# Interface substitutions in a minibinder against a Bacteroidota GIN domain protein

The starting design is a helical minibinder of 82 residues, modelled with its first two helices and their connecting loop against the target. The target is an auto-transporter adhesin head GIN domain-containing protein from Bacteroidota, and the sequence shown may be one domain of it. All structures and binding effects described here are computed, not measured.

Target sequence: MNKVLVLLVLLFLSTFSWAQKDIDFTYEFNRDDSNPNIVNVTAEIINNLSEDIYFLSESCNELDYYLTTTSDSAEILILIHCNATFPKKIELKANSSYEFETIIKLNGDIKKVGLNLNLVKLKGGAEVEGKLIDAIIKANTESTLMLEGPIKKMK

Starting design: SDEEDLEKAKKFIDIIVNAIKQGQKNAVLFLVEQLEELVNEIKATGSPELVEQVKPLVKDLVKTLREYGFDKIAERAAKLLN

Predicted complex (target, then binder):
């Protein structure tokens, strides 16, 4: 009886590792020693699917506008507001990853934070042309994808 | 056309409202910036009737922005009503 119960518990626990997300989002934080309120972020979107996926982006700030943090005292730093920006398509091939960088500005003493990424999915093969607002409207009638990243300590 | 521009404004404001409800602070700012370009183009090239039809939509958006705590962005969007 006890051996059967232990086996069932082990099988139950192992199912958590089988619940791999179709799309994963993770990152590493590197605090700037010369400016401790600045955290450099290397982030990664991982496609665990056997099919390519595509996201809407724009020419100036790539994905920074789609990021949020879990704390009001940690903000994604938008360094450049471009006068003109154009829609872009980001391809994330099957069983591959897309790497990008961003910056967190700290407005308080925060030891750990998580990032969330709200992406707009595009149908494969579709070209992204014309004005950005038209591309946003067209894409947002299709689907969105919310990716929740892990809570991590600031180094 | 005026009808197409009005429909575009309605659809885009709905996208902004969804971003507001999801708490996407940087997305809301970015989308309001794009709305400013659209509304300013409408003011410059659209009929007076179209401008008067867009103003209530922007006014409702400003109210929603304030309701969800986006006060600075709401003040920015309110300038479009001038």
């Amino acid at each position: 009886m006890n051996k059967v119960l232990v086996l069932l518990v082990l099988l139950f626990l192992s199912t958590f590792s089988w619940a791999q997300k179709d799309i994963d989002f993770t990152y590493e934080f590197n605090r700037d020693d010369s400016n401790p309120n600045i955290v450099n972020v290397t982030a990664e979107i991982i496609n665990n699917l056997s099919e390519d996926i595509y996201f809407l982006s724009e020419s100036c700030n790539e994905l920074d506008y789609y990021l949020t943090t879990t704390s009001d005292s940690a903000e994604i730093l938008i360094l450049i507001h471009c006068n003109a920006t154009f829609p872009k398509k980001i391809e994330l091939k099957a069983n591959s990853s897309y790497e990008f960088e961003t910056i967190i500005k700290l407005n308080g003493d925060i030891k750990k934070v998580g990032l969330n990424l709200n992406l707009v999915k595009l149908k494969g093969g579709a070209e992204v042309e014309g004005k950005l607002i038209d591309a946003i409207i067209k894409a947002n009638t299709e689907s969105t994808l919310m990716l929740e990243g892990p809570i991590k300590k600031m180094k | 056309s005026d009808e197409e521009d009005l429909e575009k404004a309605k659809k885009f404001i709905d996208i902004i409202v969804n971003a507001i409800k999801q708490g996407q602070k940087n997305a809301v700012l970015f989308l309001v910036e794009q709305l400013e370009e659209l509304v300013n183009e409408i003011k410059a090239t659209g009929s007076p009737e179209l401008v008067e039809q867009v103003k209530p939509l922007v006014k409702d958006l400003v109210k929603t922005l304030r309701e969800y705590g986006f006060d600075k962005i709401a003040e920015r969007a309110a300038k479009l009503l001038n």

On binder helix 1, Lys8, Lys11, Phe12 and Ile15 cover a helical patch formed by target Ile133, Ile136 and Ile137, joined by Leu31 and Leu38 from binder helix 2. Binder Asn26, Ala27 and Phe30 gather around target Tyr65, and binder Glu33 hydrogen-bonds to target His81. Salt bridges link binder Lys8, Lys25 and Glu41 to target Asp134, Asp72 and Lys131, respectively.

Every substitution is in the binder. Each step is made on, and compared with, the working design, meaning the best design so far.

## The faces of helices 1 and 2

Step 1. With p.Lys25Pro, p.Phe30Tyr and p.Glu33Ala, the predicted association with the target deteriorates sharply. The variant cannot be placed reliably, so its contacts are unknown. Proline and alanine cannot reproduce the polar links to target Asp72 and His81, and tyrosine adds a hydroxyl to a ring lying against target Leu132 and Ile136. Any of these changes could contribute.

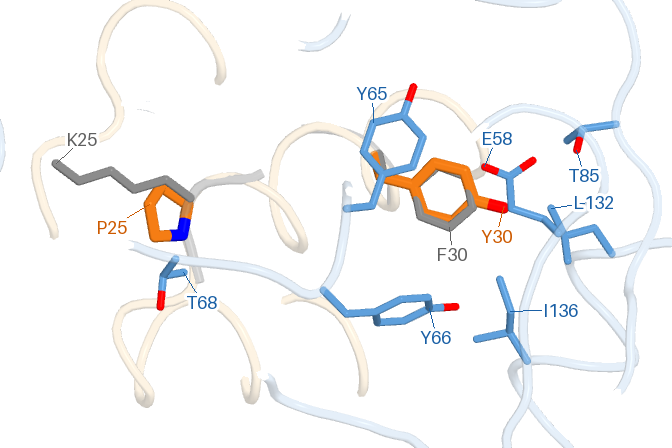
Substitutions p.Phe30Tyr and p.Lys25Pro overlaid on the earlier pose near target Glu58, Tyr65, Thr68 and Ile136, with old side chains gray, new ones orange and target residues blue. Each close-up shows one of several predicted models, with close polar atoms joined by dashes; the description keeps to bonds found in a majority of the models.

Step 2. As long as p.Lys8Arg, p.Phe12Leu and p.Gln22Val are included, the binder is expected to fall far short of the working design. Binder Arg8 preserves the bridge to target Asp134, but Leu12 reaches only Ile133 of the target isoleucines that phenylalanine spans. Binder Val22 gives up a marginal contact with target Asn118, and the bridge to target Asp72 also disappears. Reduced hydrophobic coverage is a plausible cause, though it is not isolated.

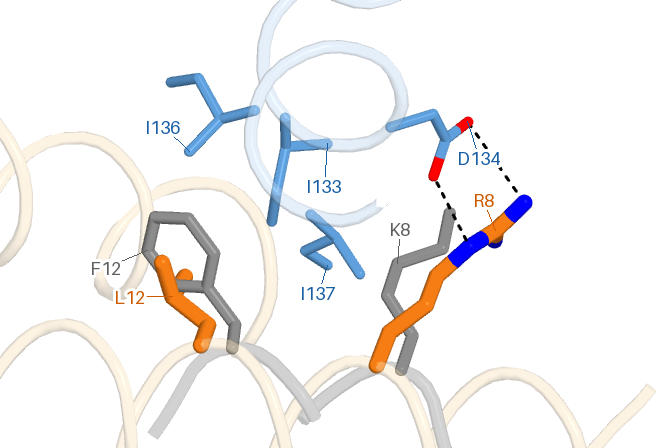
Substitutions p.Lys8Arg and p.Phe12Leu beside target Ile133, Asp134, Ile136 and Ile137.

Step 3. Swap in p.Phe12Met, p.Gln24Tyr and p.Leu38Tyr, and the design ends up a much weaker binder in the prediction. Binder Met12 retains target Ile133 and Ile137 but misses Ile136. Binder Tyr24 adds contact with target Thr68, while binder Tyr38 still meets target Ile133. As in step 2, an aliphatic chain at position 12 covers less of the patch, which may explain part of the loss.

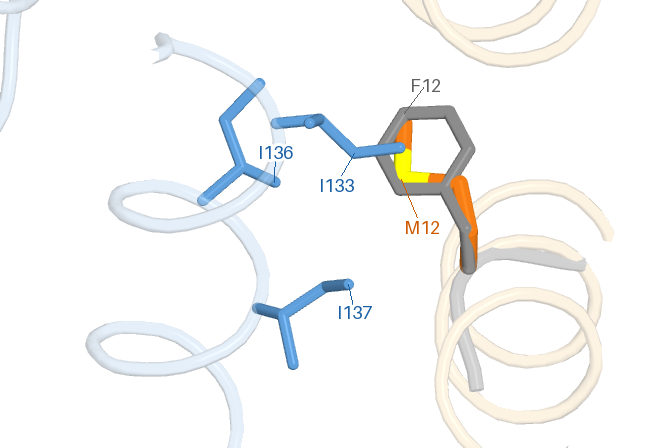
Substitution p.Phe12Met against target Ile133, Ile136 and Ile137.

## Helix 2 and the surface around target Tyr65

Step 4. On its own, p.Phe30Tyr is predicted to disfavor complex formation. Either ring touches target Glu58, Tyr65, Leu132 and Ile136, so the contacts do not explain the difference. The hydroxyl may crowd the site, or shed water without finding a hydrogen-bond partner.

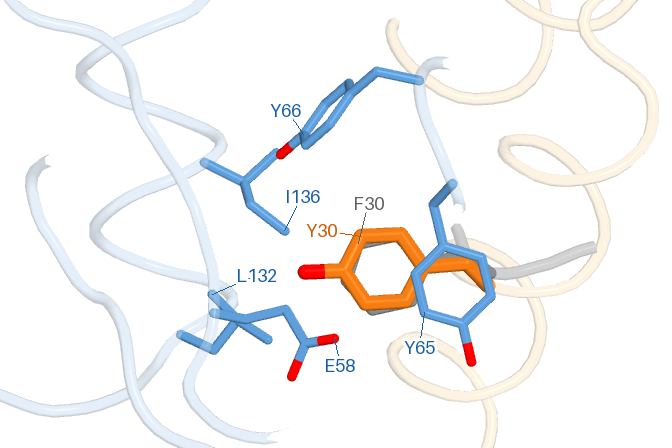
Substitution p.Phe30Tyr among target Glu58, Tyr65, Tyr66, Leu132 and Ile136.

Step 5. Against the target, the p.Ala27Leu variant is computed to perform better than the working design. Alanine, near the start of helix 2, offers a backbone hydrogen bond to target Tyr65, whereas leucine lies against both Tyr65 and Tyr66. Burying more nonpolar surface on these tyrosines probably helps. Elsewhere, binder Gln22 gains a hydrogen bond to target Asn118, and binder Phe30 loses contact with target Ile136. The substitution is carried forward.

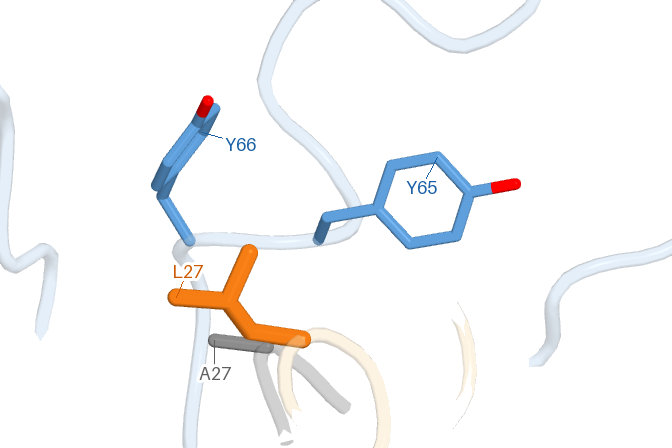
Substitution p.Ala27Leu beside target Tyr65 and Tyr66.

Step 6. All told, the variant with p.Leu31Arg, p.Glu33Met and p.Thr64Ala is predicted to bind more weakly. Binder Arg31 keeps leucine's contact with target Ile136 and adds a salt bridge to target Glu58 and a hydrogen bond to target Tyr66. Binder Met33 rests on target His81, which the glutamate no longer holds steadily in the working design. Position 64, in binder helix 3, has no stable target contact before or after. These apparent gains leave the decline unexplained.

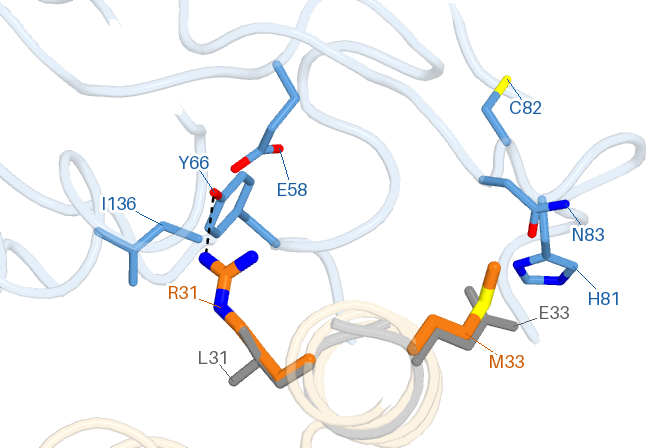
Substitutions p.Leu31Arg and p.Glu33Met with target Glu58, Tyr66, His81 and Ile136.

Step 7. With p.Phe30Gly, p.Leu31Arg and p.Gln34Thr, the modelled association seems to improve. Binder Gly30 gives up the ring's packing and only grazes target Tyr65. Binder Arg31 again engages target Glu58, Tyr66 and Ile136, and binder Thr34 settles on target Ile133, which glutamine merely brushes. Binder Glu33 gains a hydrogen bond to target Tyr65 and binder Lys8 reaches target Ile133, while binder Lys11, Gln22 and Gln24 shed contacts.

Because the same arginine appears in step 6, its value may depend on its neighbors. Removing the adjacent ring could give it room near target Glu58, although no substitution can be credited separately. All three join Leu27 in the working design.

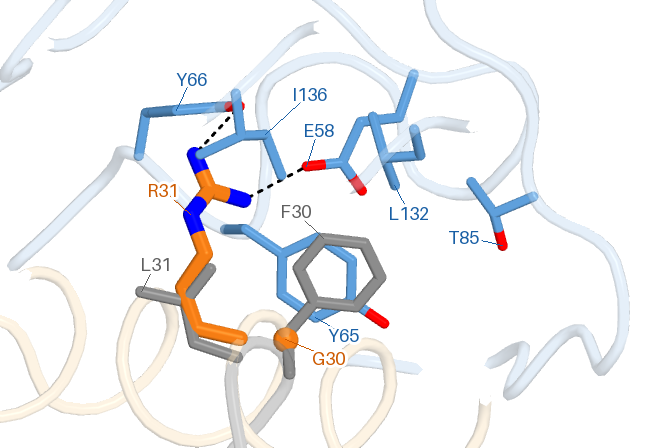
Substitutions p.Phe30Gly and p.Leu31Arg with target Glu58, Tyr65, Tyr66, Leu132 and Ile136.

## The isoleucine patch, the tyrosines and nearby charges

Step 8. As long as it carries p.Lys8Leu, p.Leu27Phe and p.Leu29Gln, the binder is expected to underperform the working design. Binder Leu8 keeps the packing on target Ile133 and Ile137 but cannot pair with Asp134. Binder Phe27 has the same partners as leucine, yet binder Arg31 loses its hold on target Tyr66, perhaps displaced by the larger ring. Binder Gln29 forfeits only a faint contact with target His81. The lost polar interactions may outweigh gains elsewhere, including a hydrogen bond from binder Asn26 to the backbone of target Asp64.

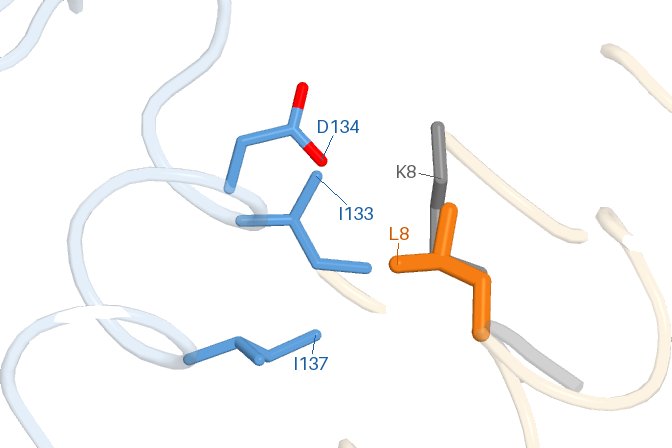
Substitution p.Lys8Leu beside target Ile133, Asp134 and Ile137.

Step 9. Swap in p.Phe12His, p.Arg31Met and p.Glu41Gln, and predicted binding ends up far weaker. No dependable model of the complex emerges. Chemically, histidine offers the isoleucine patch a polar ring, and the other substitutions remove the charges that pair with target Glu58 and Lys131. Their separate costs are unknown.

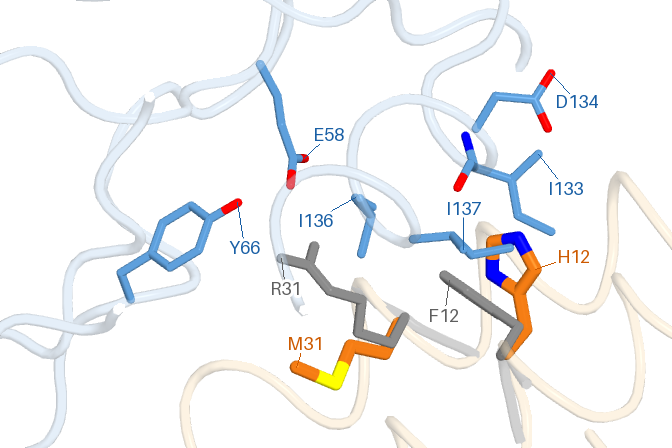
Substitutions p.Arg31Met and p.Phe12His overlaid on the earlier pose near target Glu58, Tyr66, Ile133, Ile136 and Ile137.

Step 10. Combining p.Leu27Arg, p.Arg31Leu and p.Asp71Asn is predicted to leave complex formation essentially unaffected. Binder Leu31 retains only target Ile136, but binder Arg27 takes over the bridge to target Glu58 while lying along Tyr65 and Tyr66. Position 71, in binder helix 4, stays out of steady contact. The exchange suggests that the positive charge can come from either of two positions a helical turn apart. The working design is unchanged.

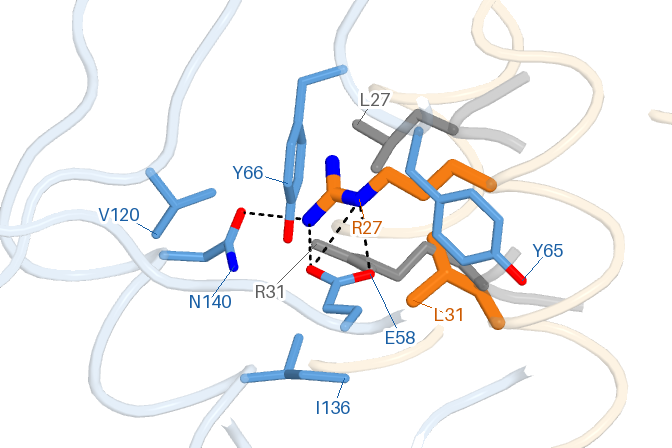
Substitutions p.Leu27Arg and p.Arg31Leu with target Glu58, Tyr65, Tyr66 and Ile136.

Step 11. Against the target, the variant with p.Gly23Ala, p.Leu27His and p.Glu37Leu is computed to perform far worse than the working design. Its placement is too uncertain to assign contacts. Beforehand, binder Gly23 only skims target Thr68, and binder Glu37 the target loop from Asn83 to Thr85. Histidine may suit target Tyr66 less well than leucine does, and alanine may restrict a loop conformation open to glycine.

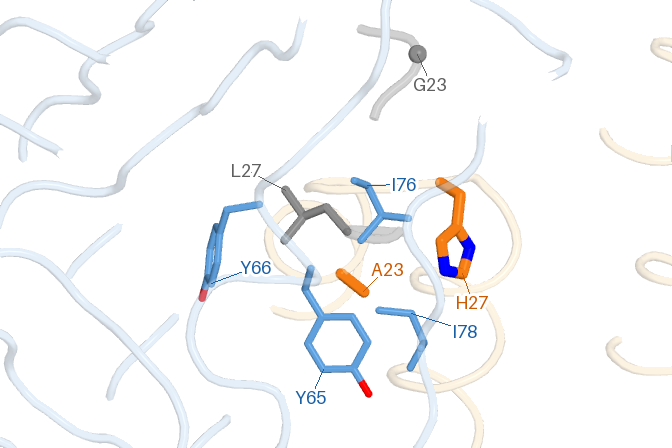
Substitutions p.Leu27His and p.Gly23Ala overlaid on the earlier pose near target Tyr65, Tyr66, Ile76 and Ile78.

Step 12. All told, the variant with p.Lys8Arg, p.Phe12Tyr and p.Asn26Lys is predicted to bind much more weakly. Binder Arg8 still pairs with target Asp134 but approaches the like charge of target Lys131. Binder Tyr12 spans the same isoleucines, now with a polar hydroxyl. Binder Lys26 loses asparagine's hydrogen bond to the backbone of target Ile76, and the bonds from binder Leu27 to target Tyr65 and binder Arg31 to target Tyr66 also go. Repulsion and a disrupted polar network could both contribute, despite restored contacts at binder Lys11 and Gln22.

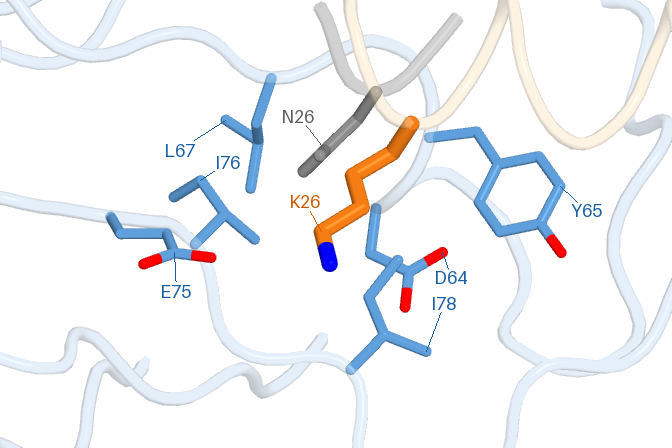
Substitution p.Asn26Lys among target Asp64, Tyr65, Ile76 and Ile78.

## The connecting loop and the length of helix 2

Step 13. With p.Gln24Leu, the modelled association seems to hold. Leucine rests against target Asn118 as glutamine does, suggesting that the amide at this loop position adds little. The substitution is not retained.

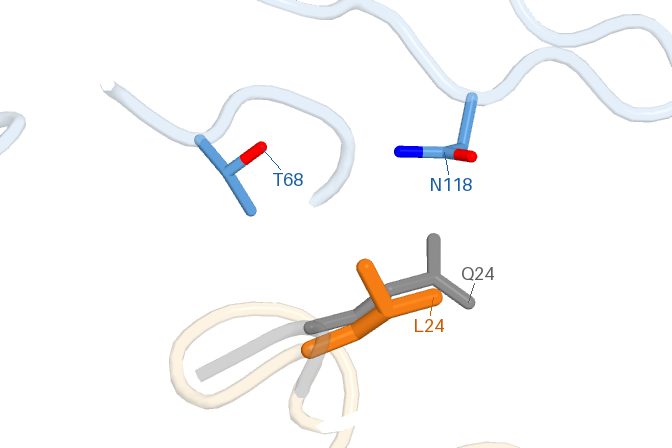
Substitution p.Gln24Leu near target Thr68 and Asn118.

Step 14. With p.Gln24Ala, p.Leu38Lys and p.Glu41Asp included, the binder is expected to track the working design closely. Binder Ala24 loses target Asn118 and scarcely reaches Thr68. Binder Lys38 still contacts target Ile133, presumably through its aliphatic stem, and the shorter binder Asp41 keeps the bridge to target Lys131. Binder Asn26 gains a hydrogen bond to the backbone of target Asp64. These positions appear tolerant, but none of the substitutions is carried forward.

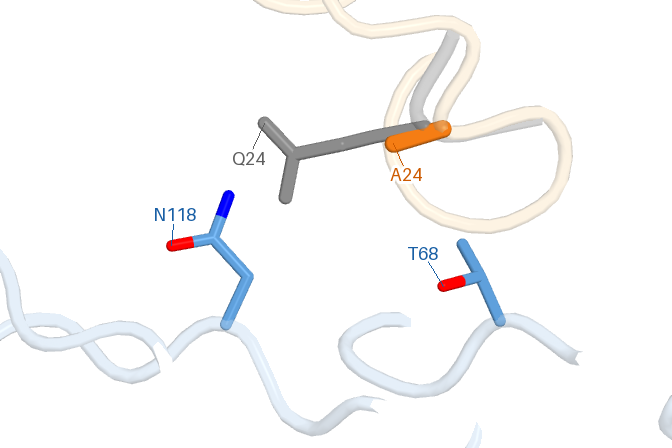
Substitution p.Gln24Ala near target Thr68 and Asn118.

Step 15. Swap in p.Glu33Met, and predicted binding ends up much like that of the working design. Hydrogen bonds to target Tyr65 and His81 give way to packing against His81, apparently an even trade. The working design keeps glutamate.

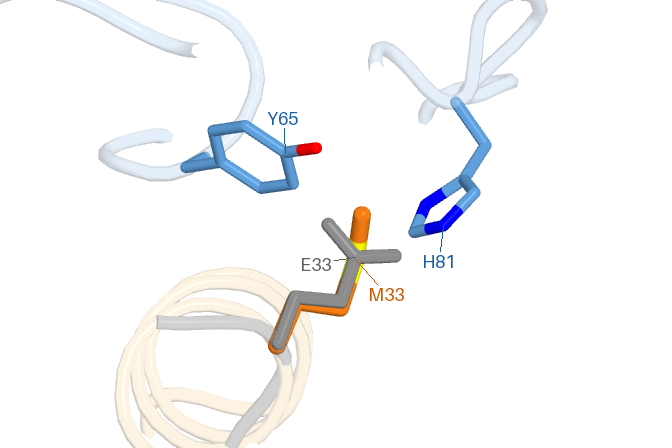
Substitution p.Glu33Met beside target Tyr65 and His81.

Step 16. Together, p.Leu27Ala, p.Arg31Tyr and p.Glu33Met are predicted to disfavor complex formation strongly. Binder Ala27 keeps the backbone bond to target Tyr65 but loses Tyr66. Binder Tyr31 retains target Ile136 but engages neither Glu58 nor Tyr66. Packing also lapses between binder Lys8 and target Ile137, and between binder Asn26 and target Ile78. Binder Met33, here touching target Tyr65 and His81, is tolerated alone in step 15, so positions 27 and 31 are the likelier source of the loss.

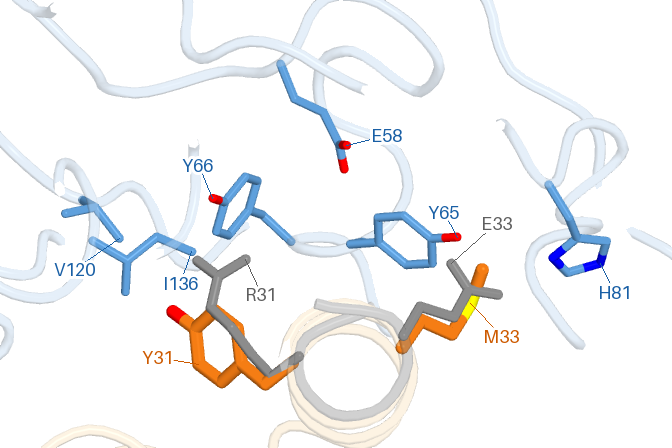
Substitutions p.Arg31Tyr and p.Glu33Met with target Glu58, Tyr65, Tyr66, His81 and Ile136.

## The whole interface

The best design overall is that of step 7, carrying p.Ala27Leu, p.Phe30Gly, p.Leu31Arg and p.Gln34Thr. It is predicted to bind far better than the starting design, and its interface is modelled with confidence.

Final design: SDEEDLEKAKKFIDIIVNAIKQGQKNLVLGRVETLEELVNEIKATGSPELVEQVKPLVKDLVKTLREYGFDKIAERAAKLLN

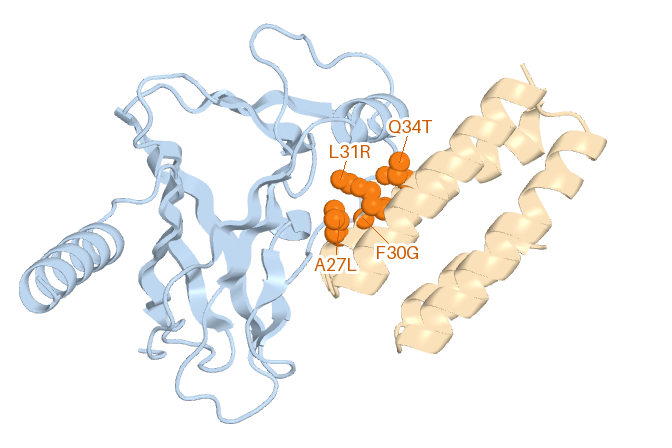
The final complex, with the target pale blue, the binder pale orange and side chains that differ from the start as orange spheres.

The predictions favor broad nonpolar coverage of target Ile133, Ile136 and Ile137, supplied by binder Phe12 with Ile15, Thr34 and Leu38. Beside this patch, binder Lys8 pairs with target Asp134, and an acidic residue at binder position 41 pairs with target Lys131.

Around the target tyrosines, they favor a side chain at binder position 27 long enough to pack, with leucine giving the only gain traced to a single substitution. An arginine at binder position 31 or 27 serves target Glu58, in designs with glycine at position 30. Nearby, binder Asn26 bonds to the target backbone and binder Lys25 pairs with target Asp72. Binder positions 24, 33 and 38 allow some variety.

The predictions argue against tyrosine at binder position 30. With less certainty, because these substitutions come in groups, they also argue against replacing binder Phe12, removing the salt-bridging charges, or giving up contact with target Tyr66.